Engineer: The target is a phosphopantetheine-binding protein from Streptomyces: MINASPVNHEPEQGVVMSQASAESSALERLLEVISDTLEMEVKDGSVSFLGLGGDSLAAIIVAETLREEGLIVEIGDIFSDMPLERVATALQAP

The starting binder is a nanobody: QVQLVESGGGLVQAGGSLRLSCAASGRTFDTDFMGWFRQAPGKEREFVAAIFADRPRAYYADSVKGRFTISRDNAKNTVYLQMNSLKPEDTAVYYCAAIEVPRSDSGGLGASYYWGQGTQVTVSS

Structure prediction before any mutation:
Amino acid sequence: MINASPVNHEPEQGVVMSQASAESSALERLLEVISDTLEMEVKDGSVSFLGLGGDSLAAIIVAETLREEGLIVEIGDIFSDMPLERVATALQAP
Amino acid sequence: QVQLVESGGGLVQAGGSLRLSCAASGRTFDTDFMGWFRQAPGKEREFVAAIFADRPRAYYADSVKGRFTISRDNAKNTVYLQMNSLKPEDTAVYYCAAIEVPRSDSGGLGASYYWGQGTQVTVSS
């Protein structure tokens, strides 16, 4: 799916409505929020919050930021050795 | 119990500055963290900035990084929020918070929030 179309073409937005696509987007957002909070670049979901050196306040900040965006996660799931890709699967809409 | 009193809010033009203060009194100033949250009309309360009670580490919401600075004066039991380059979207009631997090020696992690009454910040364009 490489070509641009002249008019009324909308494939540019590669929208995927599957659960896998939603979970991948949630992981990206989780990693962005954690990266911003810890002031480091986190691109890999195989690491854990504790493994990054995250502290309890940072975990609270991450949870609060996600809640503002409608993504619910337990602070204890963040502040743990759980891989972030698994934490992302626990994110819930209200 | 901890009591928190905010001050320093007001009306300011876009691009201006304000400094908020939050004086803590009562039981202790040794809660785990102190910080600022804000709430605009019709929105949920959102995190702005927080600082540890026992070390100089602070965290900021992405929307305020580089413009806001939180600091603490332990001798006065007071935290400050210096707000620079203010924007109309910063308009909100700003709440000071003290946050206690019980140690999780055997289980889950919880947080208890103690709130001030809030101070209005209005940024006009």

Where do they meet?

Analyst: On a mostly helical site, where the target's hydrophobic Leu57, Ile60, Ile61 and Phe79 lie alongside its charged Asp55, Glu64, Arg67 and Glu68. The binder uses all three CDR loops and part of its framework. Every structure here, and every rise, fall or tie in binding, is computed rather than measured. Numbering runs sequentially along each chain, with no antibody scheme.

Engineer: What verdict would you give Y59R, in CDR2?

Analyst: Unfavourable; predicted binding goes down. The binder's Tyr59 lies against the target's Thr37, Leu57, Ala58 and Ile61 and hydrogen-bonds to its Asp55. The variant has no reliable placement. Arginine could complement the acid, but probably cannot replace a ring on that largely nonpolar surface.

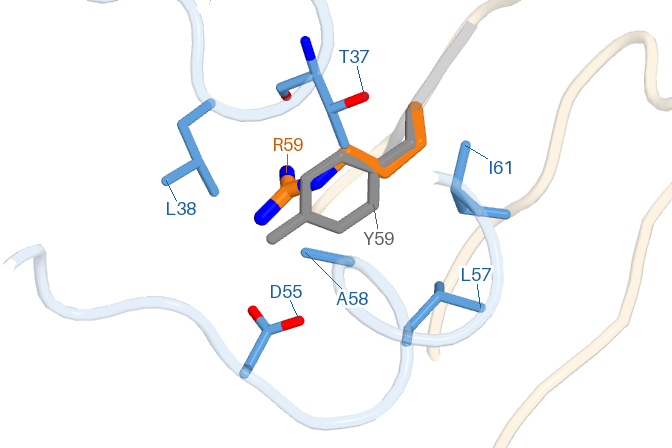
Y59R is overlaid on the earlier pose, with the old side chain gray, the new one orange, and target Thr37, Leu38, Asp55, Leu57, Ala58 and Ile61 blue. In every panel, a dashed line is a polar contact in that particular model; the text follows the consensus of the predictions, so the two can differ.

Engineer: What is the expected outcome of F33L, in CDR1?

Analyst: Probably diminished binding. The binder's Phe33 rests on the target's Ser56, Leu57 and Ile60, and with leucine no convincing complex emerges. Hydrophobicity alone seems insufficient here.

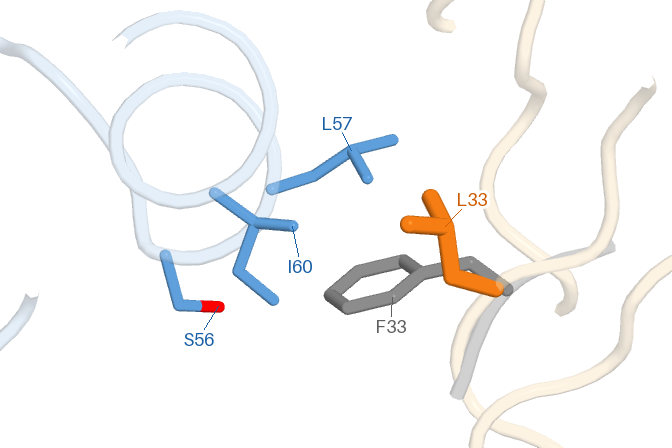
F33L is overlaid on the earlier pose, beside target Ser56, Leu57 and Ile60.

Engineer: Would L109R with Y113L, both in CDR3, bind any differently from the parent sequence?

Analyst: Yes, more weakly, by prediction. In the parent sequence, Leu109 touches the target's Phe79 and Tyr113 hydrogen-bonds to its Glu64. The variant's position is uncertain. Either a charge beside a nonpolar patch or the missing hydroxyl could be responsible.

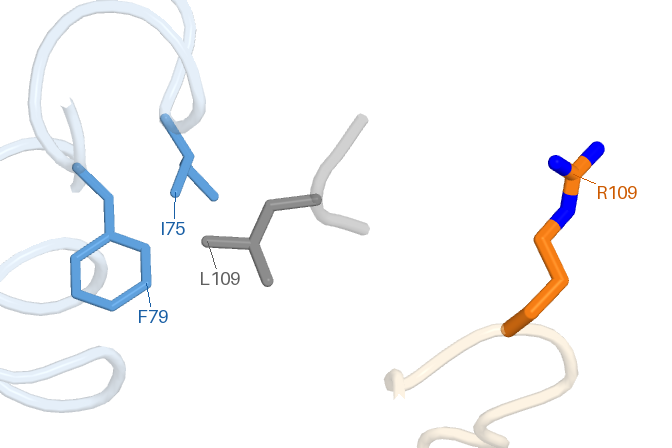
L109R is overlaid on the earlier pose, beside target Ile75 and Phe79.

Engineer: Does T31I, in CDR1, represent an improvement?

Analyst: Yes, a predicted improvement, and it joins the parent sequence. Neither threonine nor the more hydrophobic isoleucine holds a consistent contact with the target, so the contacts do not explain the gain.

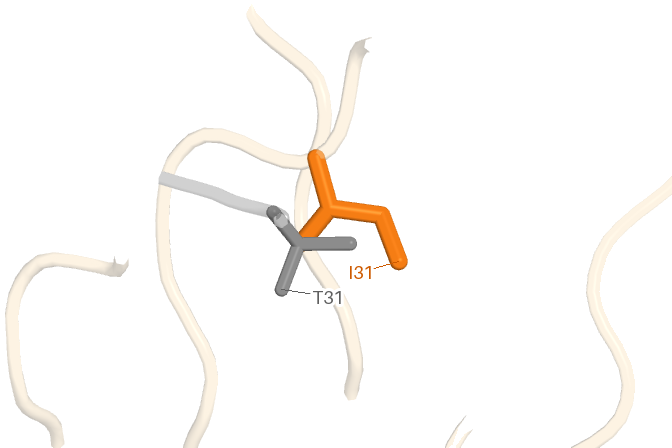
T31I is shown with no target residue close enough to draw.

Engineer: Could L109I weaken the interaction?

Analyst: Unlikely; it is expected to stay similar. Leucine and isoleucine both sit against the target's Ile75 and Phe79, suggesting that this patch tolerates either branching pattern. The parent sequence keeps leucine.

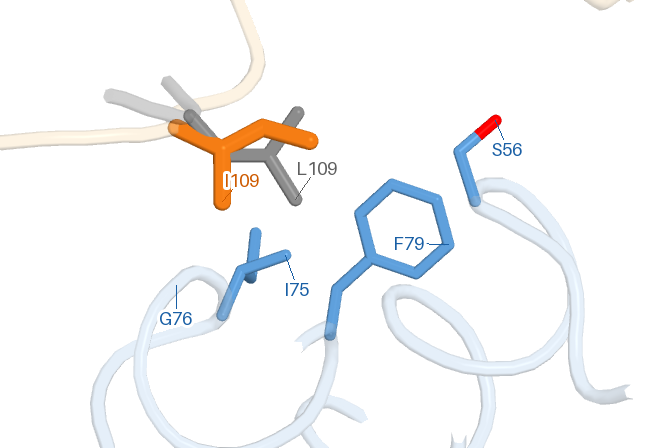
L109I is shown with target Ser56, Ile75, Gly76 and Phe79.

Engineer: What is your verdict on Y59D with L109F?

Analyst: Very unfavourable; predicted binding falls sharply, and the variant cannot be placed with confidence. Aspartate removes the binder's Tyr59 ring and would bring a negative charge near the target's Asp55. Phenylalanine might crowd the target's Ile75 and Phe79, where leucine fits. The two effects cannot be separated.

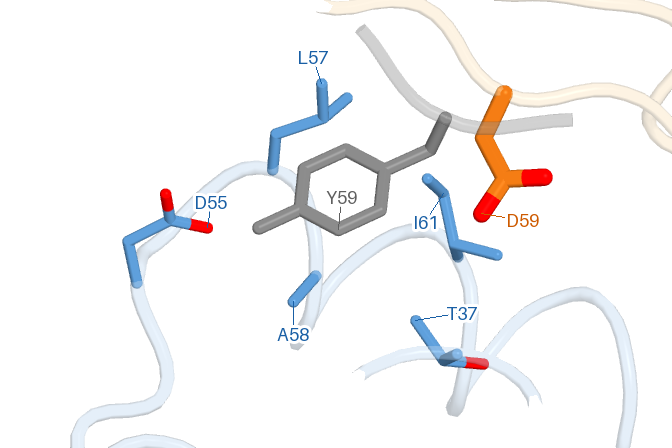
Y59D is shown with target Thr37, Asp55, Leu57, Ala58 and Ile61.

Engineer: What outcome is expected from Y113H?

Analyst: Probably greatly diminished binding, with no dependable bound arrangement. Histidine can form hydrogen bonds, but it is shorter than the binder's Tyr113 and may not reach the target's Glu64. The leucine tried earlier could not supply that bond either.

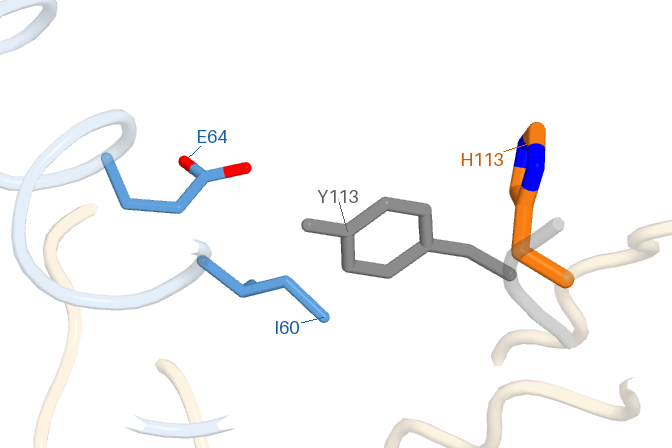
Y113H is overlaid on the earlier pose, beside target Ile60 and Glu64.

Engineer: Would F33H make the binder hold the target any differently?

Analyst: Yes, more strongly, by prediction, so it enters the parent sequence. The binder's His33 keeps phenylalanine's contact with target Leu57, gives up Ile60, and hydrogen-bonds to Ser56. Elsewhere, binder Ile99 picks up target Ile60, while binder Leu109 loses target Ile75. Given the leucine result, I infer that position 33 suits a flat ring, especially one that can bond to serine.

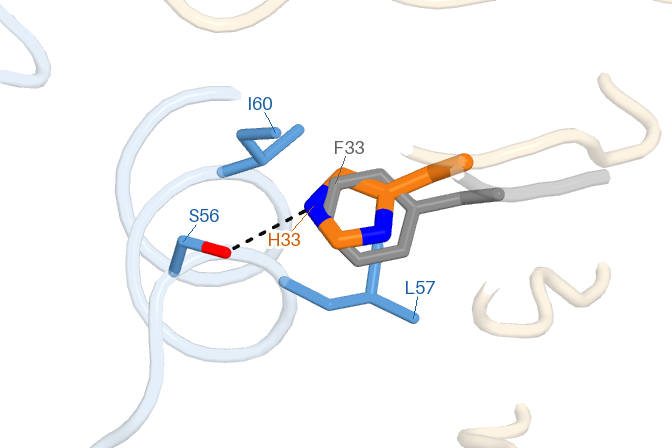
F33H is shown with target Ser56, Leu57 and Ile60.

Engineer: Is R103Y, in CDR3, an improvement?

Analyst: No; modelled binding is neither better nor worse. Neither side chain engages the target steadily, which may be why trading a charge for a ring matters little. Arginine stays.

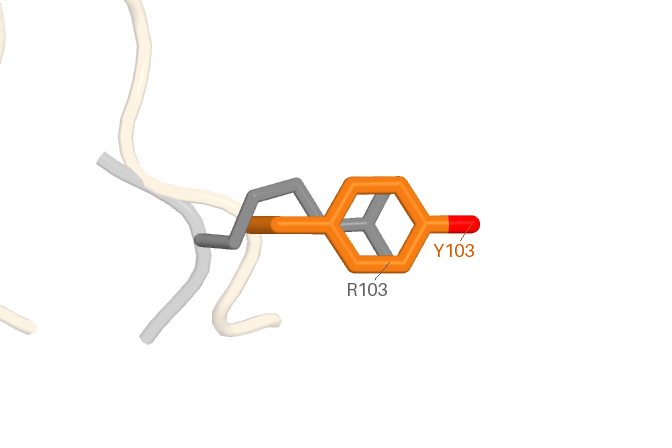
R103Y is shown with no target residue close enough to draw.

Engineer: Could F52R, in CDR2, together with L109V weaken the interaction?

Analyst: Unlikely; the pair is predicted to strengthen it, and both are carried forward. Like phenylalanine, the binder's Arg52 touches target Leu57, but it turns a simple contact with target Asp55 into a salt bridge. The binder's Leu109 by now only grazes target Glu74, whereas the smaller Val109 nestles against the target's Ile75 and Phe79 and makes a backbone-to-backbone hydrogen bond with its Gly76. Binder Glu44 also regains a salt bridge to target Arg67. Neither replacement can take the credit alone.

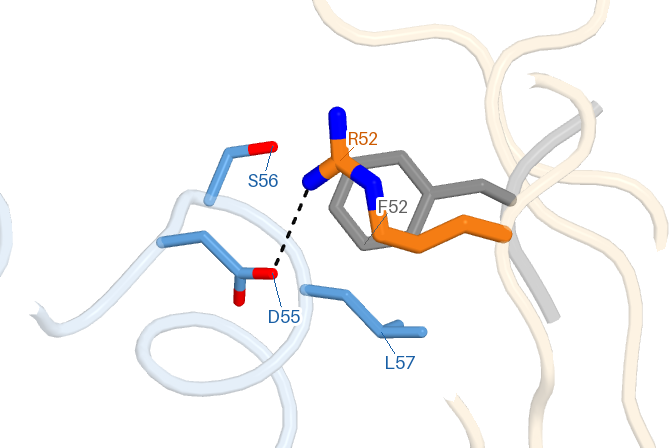
F52R is shown with target Asp55, Ser56 and Leu57.

Engineer: How would you judge R52Y combined with V101L, in CDR3?

Analyst: Very unfavourable; computed binding drops steeply. The binder's Tyr52 trades the salt bridge for hydrogen bonds to target Asp55 and Ser56, while binder Arg57 pairs with that aspartate. Binder Leu101 presses on target Ile60, which valine only brushes. However, the binder's Lys65, Val109 and Ala111 lose contacts with the target's Asp36, Phe79 and Ile60, respectively. The new side chains may unsettle the wider interface, though neither is tested alone.

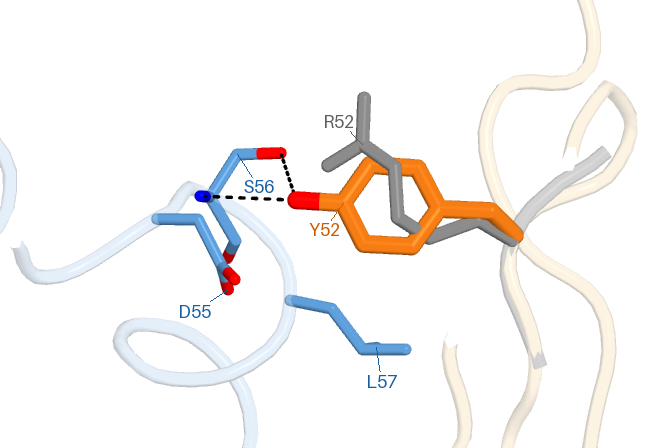
R52Y is shown with target Asp55, Ser56 and Leu57, the old binder overlaid on the new pose.

Engineer: What should we expect from G108S, in CDR3?

Analyst: Probably unchanged binding, so glycine stays. Neither residue has a lasting contact with the target. A salt bridge appears between binder Arg55 and target Asp55, without evident benefit.

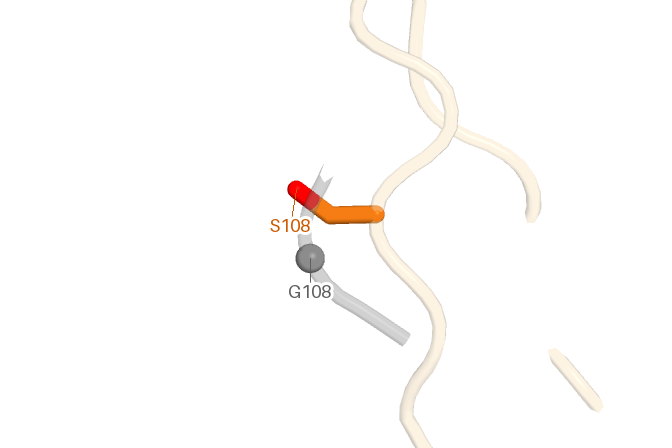
G108S is shown with no target residue close enough to draw.

Engineer: Would I99Y, also in CDR3, bind differently from the parent sequence?

Analyst: Yes, far more weakly, by prediction. The binder's Ile99 makes a hydrophobic contact with target Ile60, and the variant finds no trustworthy fit. Tyrosine may be too bulky or too polar for that space.

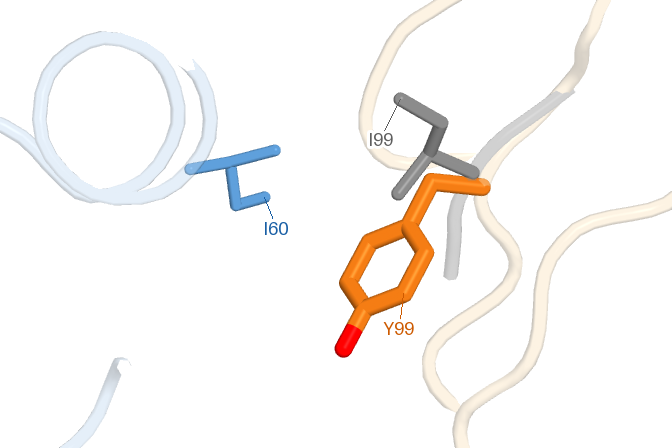
I99Y is overlaid on the earlier pose, beside target Ile60.

Engineer: Does R55G, in CDR2, improve binding?

Analyst: No, it is a predicted regression. The binder's Arg55 only skims the target's Asp55. Glycine loses even that, and binder Val109 slips off target Phe79. Less positive charge near the acid, or a more flexible loop, might account for it.

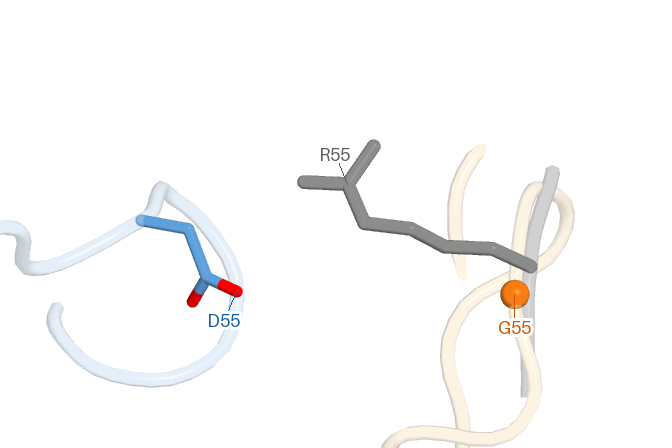
R55G is shown with target Asp55.

Engineer: Could R52Y paired with G107Y, in CDR3, weaken the interaction?

Analyst: Unlikely; it is expected to stay similar, and neither replacement is kept. The binder's Tyr52 stays on target Leu57 and hydrogen-bonds to target Asp55, whose salt bridge passes to binder Arg57. Binder Tyr107 reaches the target's Ser80 and Met82, where glycine has no steady contact. Among other shifts, binder His33 gains a hydrogen bond to the target's backbone and binder Lys65 loses one. So tyrosine at 52 can be tolerated, although Tyr107 may be offsetting a cost.

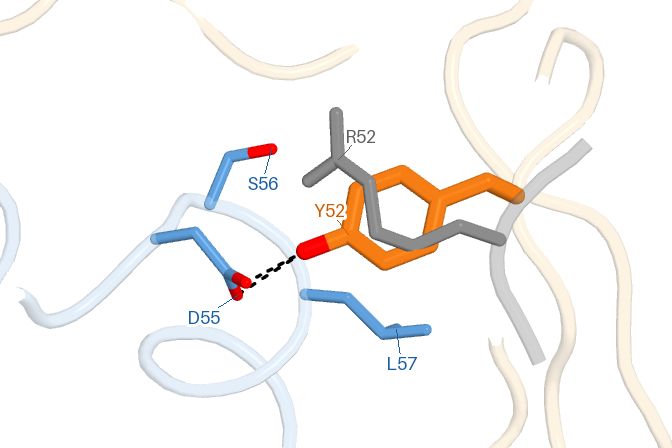
R52Y is shown with target Asp55, Ser56 and Leu57.

Engineer: What is the expected outcome of R52N?

Analyst: Probably much diminished binding. The binder's Asn52 still touches target Leu57 but loses the salt bridge to Asp55. Binder Tyr59 also stops packing against that aspartate, and binder Lys65 loses its salt bridge to target Glu39. Phenylalanine, arginine and tyrosine all reach the target's Asp55, so asparagine may simply be too short.

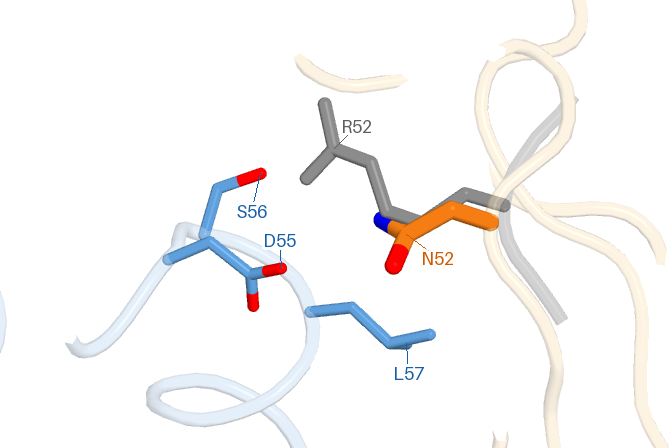
R52N is shown with target Asp55, Ser56 and Leu57.

Engineer: Would H33T change how the binder holds the target?

Analyst: Yes, it is predicted to bind far more weakly, with no well-defined complex. Threonine has a hydroxyl, but probably lacks the reach and flat face that let binder His33 bond to target Ser56 while resting on Leu57.

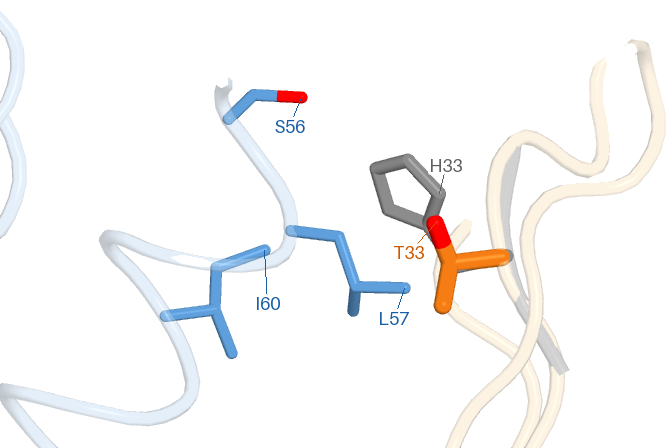
H33T is overlaid on the earlier pose, beside target Ser56, Leu57 and Ile60.

Engineer: Which design comes out best overall?

Analyst: The one carrying T31I, F33H, F52R and L109V: QVQLVESGGGLVQAGGSLRLSCAASGRTFDIDHMGWFRQAPGKEREFVAAIRADRPRAYYADSVKGRFTISRDNAKNTVYLQMNSLKPEDTAVYYCAAIEVPRSDSGGVGASYYWGQGTQVTVSS

Its predicted binding is far better than the starting binder's, and its interface is modelled with moderate confidence.

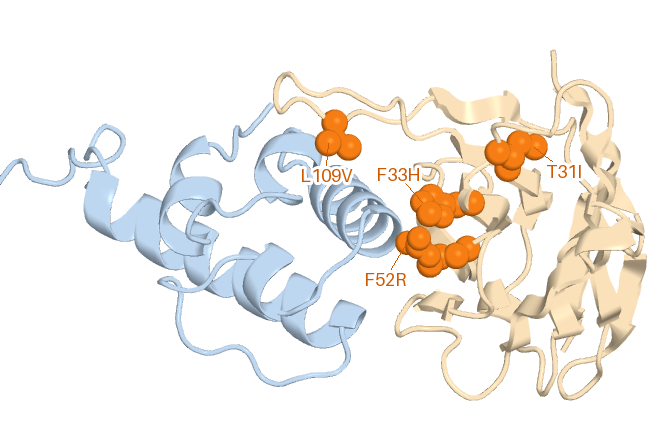
The final complex is shown with the target pale blue, the binder pale orange, and side chains that differ from the start as orange spheres.

Engineer: What does this target want from a binder?

Analyst: The predictions favour side chains that cover the target's Leu57 while bonding to its polar neighbours. The binder's His33 offers a polar ring to target Ser56, while its long, positive Arg52 and aromatic Tyr59 engage target Asp55. In CDR3, they favour aliphatic residues, Ile99 against target Ile60 and Val109 against target Ile75 and Phe79, plus Tyr113 reaching target Glu64. The binder's Ile31 and Arg55 are also preferred, despite little or no direct contact. Its framework adds Phe37, Glu44, Phe47 and Lys65 to the interface, though no variant tests them.

They argue against losing the ring at binder positions 33 or 59, shortening 52 or 113, and placing tyrosine at 99 or glycine at 55. Leucine at 101 and arginine or phenylalanine at 109 are only suspects, since each appears alongside another replacement.